The target is a cyclic nucleotide-binding domain-containing protein from Burkholderiales.

Target sequence: MNVQQLAQAIGALEAQDALPCKLTADEWKAIAPYLSVRFLRAGEPLMHEGDSDRELFILADGELEVRAQGHVLATIKPGSVVGEGTFFSGQPRSATVVPSQAGVAWGLKWDRFNALANKQPRLAVDLIKGLAAVLAIRMREAVLVGHFS

Starting minibinder: MSIEEEADEVFDFLKYLADEIGLSSDEEFEEYEKEFKKAMENGDEVEAIFVLNKVIEFLLRNFLRR

All structures and binding effects here are predicted by computer, not measured at the bench.

The first mutant combines I to F at position 49 with F to Y at position 63. The thing to know about this pair is that it weakens the predicted interaction. It enlarges a side chain in binder helix 3 and adds a hydroxyl in the C-terminal loop. Neither design settles reliably on the target, so contacts can't explain the result. The starting sequence remains the template, the best design so far.

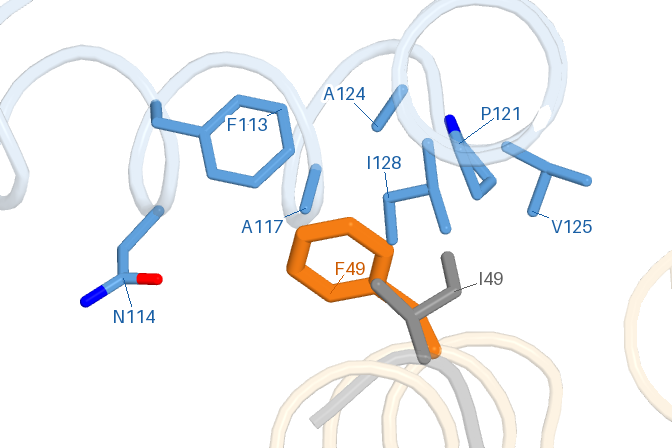
I to F at position 49, with the old side chain gray, the new one orange, and target residues including F113, A117 and V125 blue. Dashes in these pictures mark polar contacts in a single prediction; the description keeps to bonds found in a majority of the models.

E to W at position 6 is likely a setback. A charged residue in binder helix 1 becomes a bulky aromatic, and there is still no dependable binding geometry to interpret.

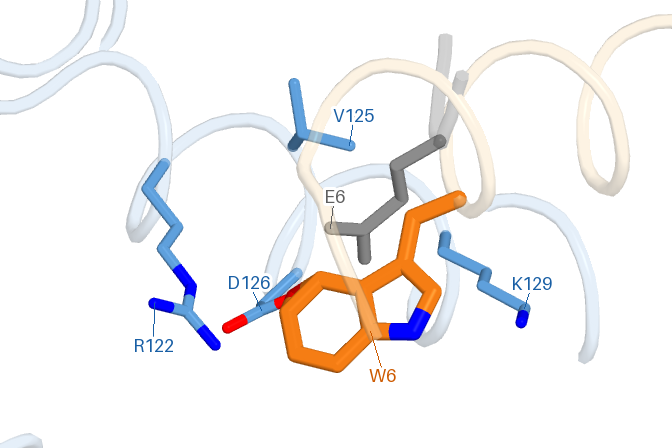
E to W at position 6, with target R122, V125, D126 and K129.

The predicted outcome of L to Q at position 17 plus F to H at position 63 is a large gain in binding. The binder now has a well-defined placement: Q17 in helix 1 rests against target A136, and H63 in the terminal loop meets target M139 and F148. Both replacements are more polar, which may suit partly exposed spots, but neither can be credited alone. This becomes the template.

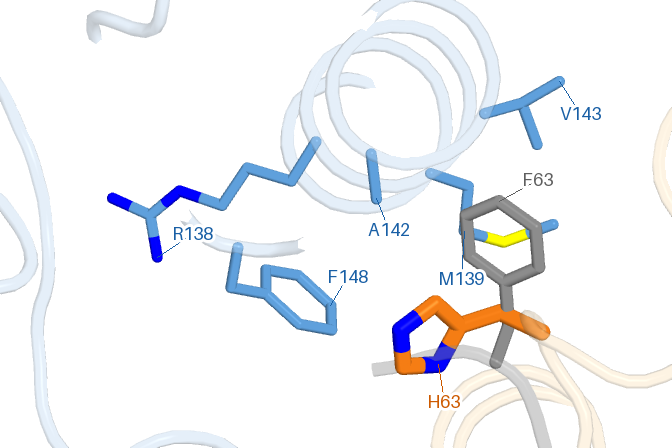
F to H at position 63, with target residues including M139 and F148.

Checked in silico, L to Y at position 14 with I to Y at position 56 looks like a major downgrade. In the template, L14 in helix 1 touches target A132, and I56 in helix 3 lies against target F88, I128 and L135. With the tyrosines, the placement becomes uncertain. Perhaps at least one ring is too bulky or polar for this hydrophobic surface.

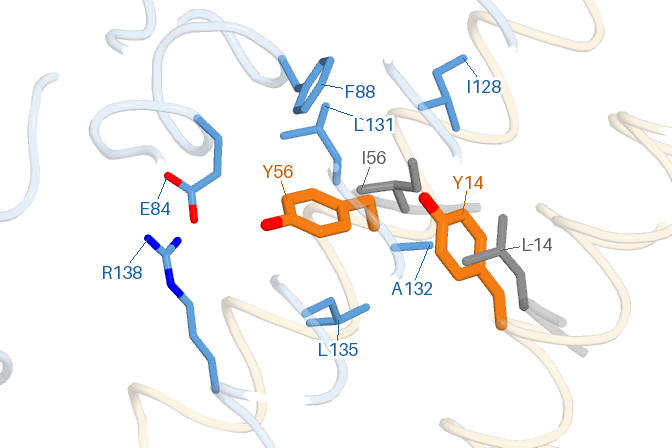
L to Y at position 14 and I to Y at position 56, with target residues including F88, I128, A132 and L135.

The mutant with F to L at position 13 shows poorer predicted binding. From binder helix 1, the ring covers target A132, A133 and A136, whereas leucine reaches only A132. These alanines probably offer a flat surface that suits a broad side chain. A new hydrogen bond from binder Q17 to the backbone of target A132 apparently can't compensate.

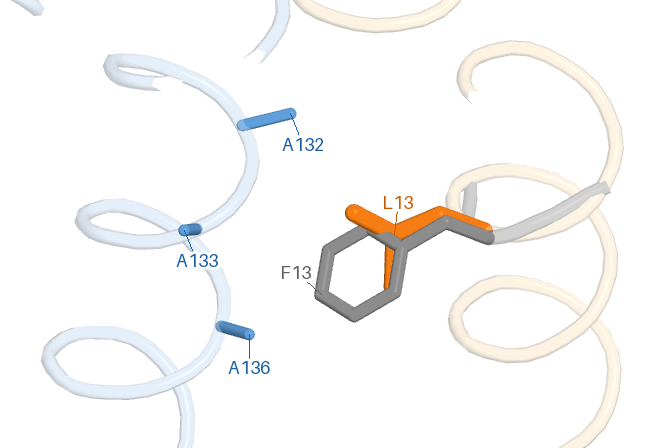
F to L at position 13, with target A132, A133 and A136.

The thing to know about Q to M at position 17 is that it greatly weakens the modelled interaction. Methionine keeps target A136 and adds L135, while contact with target I128 passes from binder I56 to I49. That doesn't obviously explain the drop, though the position may prefer glutamine's polar tip.

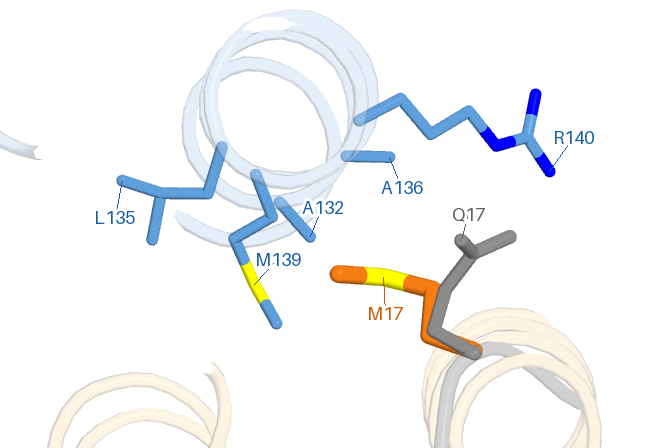
Q to M at position 17, with target residues including L135 and A136.

E to M at position 35 is likely an improvement, and it joins the template. Neither side chain engages the target consistently from binder helix 2, and binder F50 and I56 lose touch with target N114 and I128, respectively. The contacts don't account for the gain; an effect on the binder's own fold is possible.

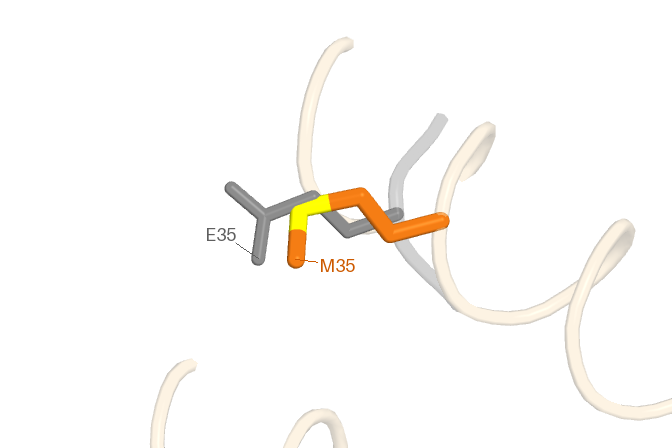
E to M at position 35, with no target residue close enough to draw.

The computed outcome of S to G at position 24 is a loss of binding. This binder loop position has no lasting contact with the target either way. Glycine might make the loop too flexible, but that is a guess.

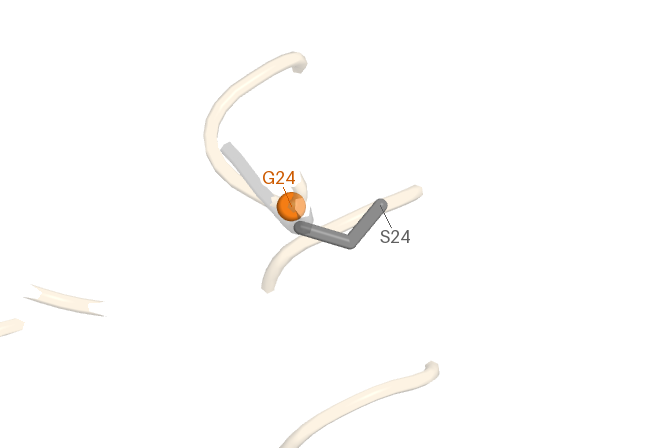
S to G at position 24, with no target residue close enough to draw.

In silico, N to T at position 53 looks like a big upgrade. In binder helix 3, asparagine touches only target W110, while threonine nestles among F88, W110, F113 and I128. Binder F50 also picks up target N114 and A117. Trading an amide for a compact, methyl-bearing side chain plausibly suits this largely aromatic patch. T53 goes into the template.

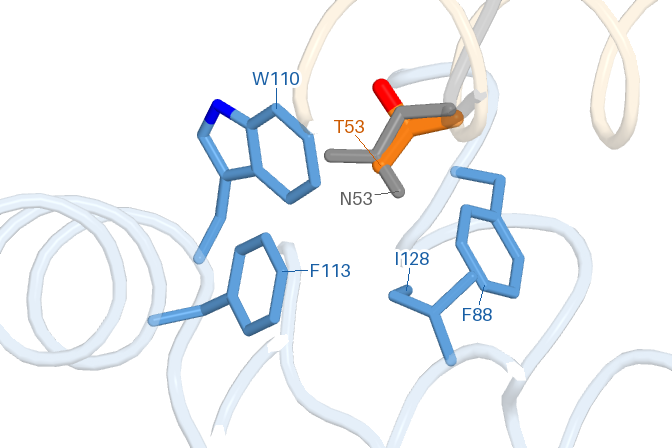
N to T at position 53, with target F88, W110, F113 and I128.

The mutant with E to I at position 57 shows much poorer predicted binding. Glutamate in binder helix 3 lies along target F88 and S89, and isoleucine keeps only F88. A longer side chain with a polar end may be better at spanning both the ring and the serine.

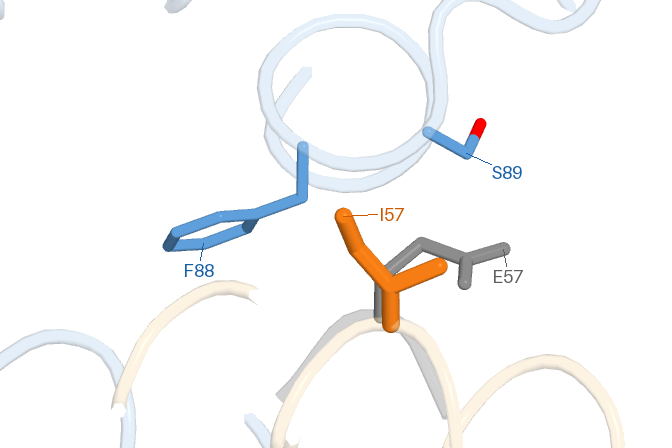
E to I at position 57, with target F88 and S89.

The thing to know about A to S at position 7 with F to Y at position 13 is that they leave the predicted interaction about the same. In binder helix 1, residue 7 only grazes target V125 either way, and Y13 still covers target A132, A133 and A136. That fits the idea that the ring is what matters at 13. The template stays.

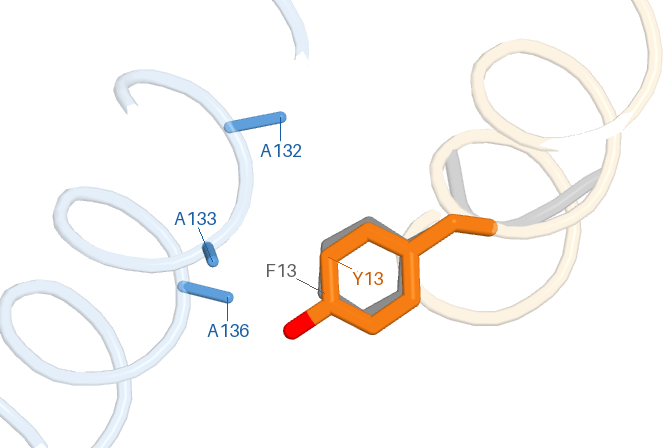
F to Y at position 13, with target A132, A133 and A136.

I to M at position 56 is likely a wash. Methionine keeps target F88 and exchanges I128 for L131, A132 and L135. Binder L14 gains target A132, while binder F50 loses target N114 and A117. The changes may cancel out, and the mutation isn't kept.

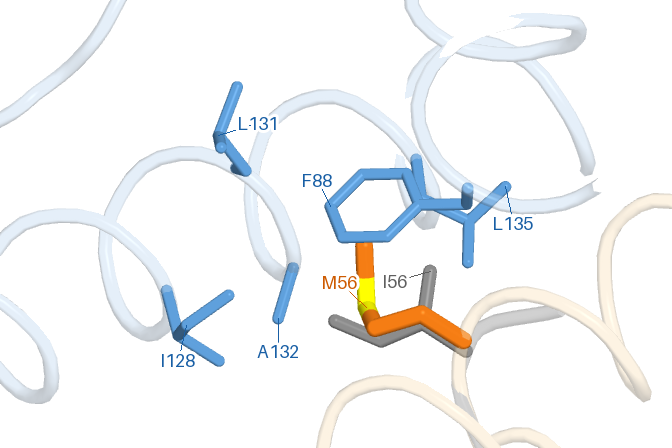
I to M at position 56, with target F88, I128, L131, A132 and L135.

The predicted outcome of I to E at position 3 plus Q to S at position 17 is a large loss of binding. Early in binder helix 1, I3 sits against target P121, R122 and V125, but glutamate retains only R122. Binder S17 hardly reaches target A136, and binder F50 loses target N114 and A117. Reduced packing is a plausible cause, though the blame can't be divided between the mutations.

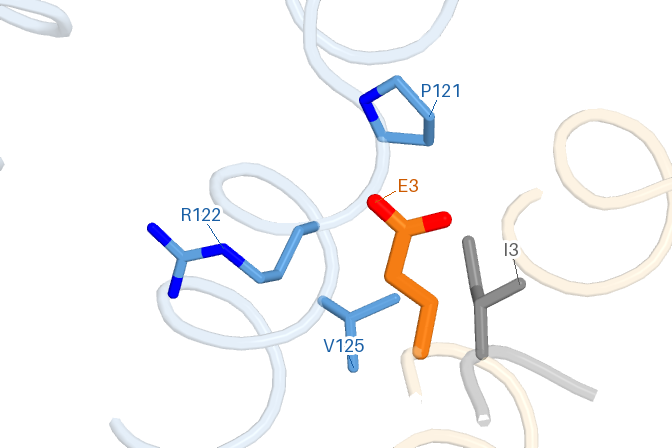
I to E at position 3, with target P121, R122 and V125.

Checked in silico, V to I at position 10 looks like a wash. In binder helix 1, the larger side chain keeps target K129 and adds V125 and I128. However, binder I3 loses target V125 and binder I49 loses target A117, so packing seems merely redistributed. The template keeps valine.

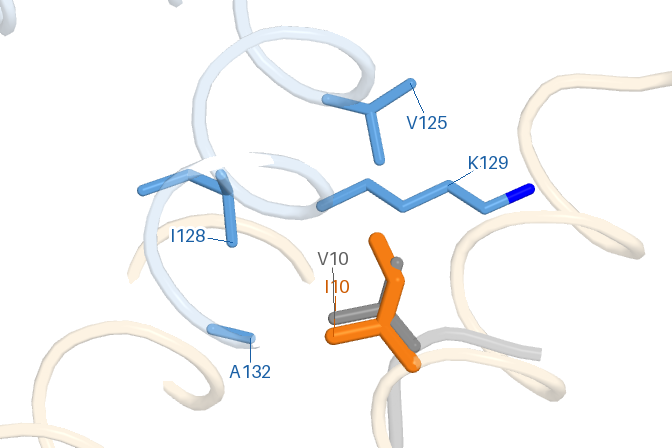
V to I at position 10, with target V125, I128, K129 and A132.

The mutant with A to M at position 7 shows essentially unchanged predicted binding. Methionine leans on target V125, which alanine only brushes. Other binder residues already cover that valine, which may be why the extra contact adds little. Alanine stays.

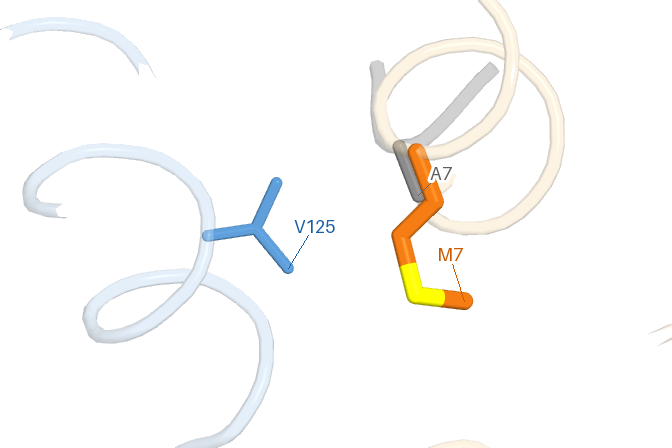
A to M at position 7, with target V125.

The thing to know about L to A at position 64 is that it leaves the modelled interaction about where it is. Leucine in the binder's terminal loop touches target F148 and alanine doesn't, so that contact appears dispensable. The template is unchanged.

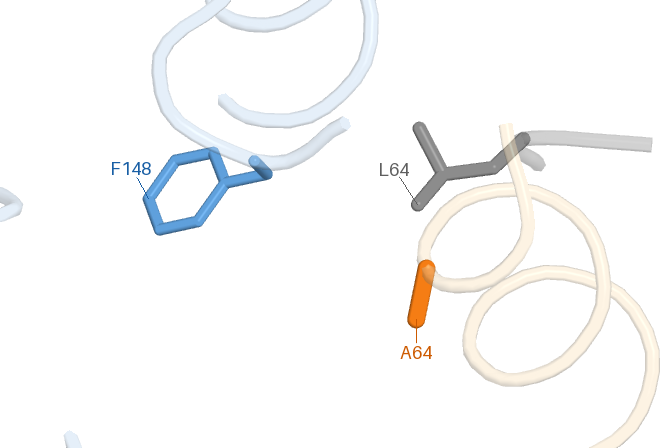
L to A at position 64, with the old binder overlaid on the new pose beside target F148.

The best design overall carries L to Q at position 17, E to M at 35, N to T at 53 and F to H at 63. It is predicted to bind far better than the start, with a confidently modelled interface.

Final sequence: MSIEEEADEVFDFLKYQADEIGLSSDEEFEEYEKMFKKAMENGDEVEAIFVLTKVIEFLLRNHLRR

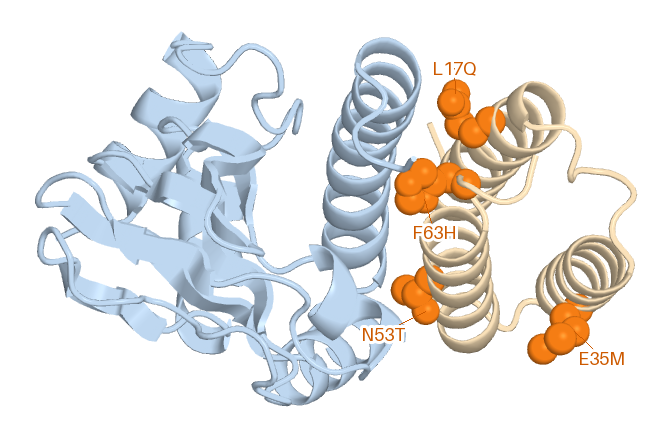
The final complex, with the target pale blue, the binder pale orange and side chains that differ from the start as orange spheres.

For this target, the predictions favor a mostly hydrophobic face on binder helix 3, where I49, F50, T53, I56 and L60 together cover target F88, W110, F113, I128 and L135. Compact threonine does much better than asparagine at 53, position 56 accepts isoleucine or methionine, and 57 prefers glutamate to isoleucine.

On binder helix 1, they favor an aromatic ring at 13 over the target's alanines and polar glutamine at 17, with valine or isoleucine at 10. The best model also sets hydrophobic I3 against target P121, R122 and V125, and has salt bridges from binder E6 and E9 to target R122 and K129, respectively. In the binder's tail, H63 meets target M139 and F148, though its contribution is never isolated. Away from the interface, methionine is favored at 35.

The predictions argue against leucine at binder position 13, glycine at 24, hydrophobic replacements like those tried at 6, 17 and 57, paired tyrosines at 14 and 56, and the combinations of E3 with S17 and F49 with Y63. Simply touching more of the target, as at binder positions 7 and 10, brings no expected gain in binding.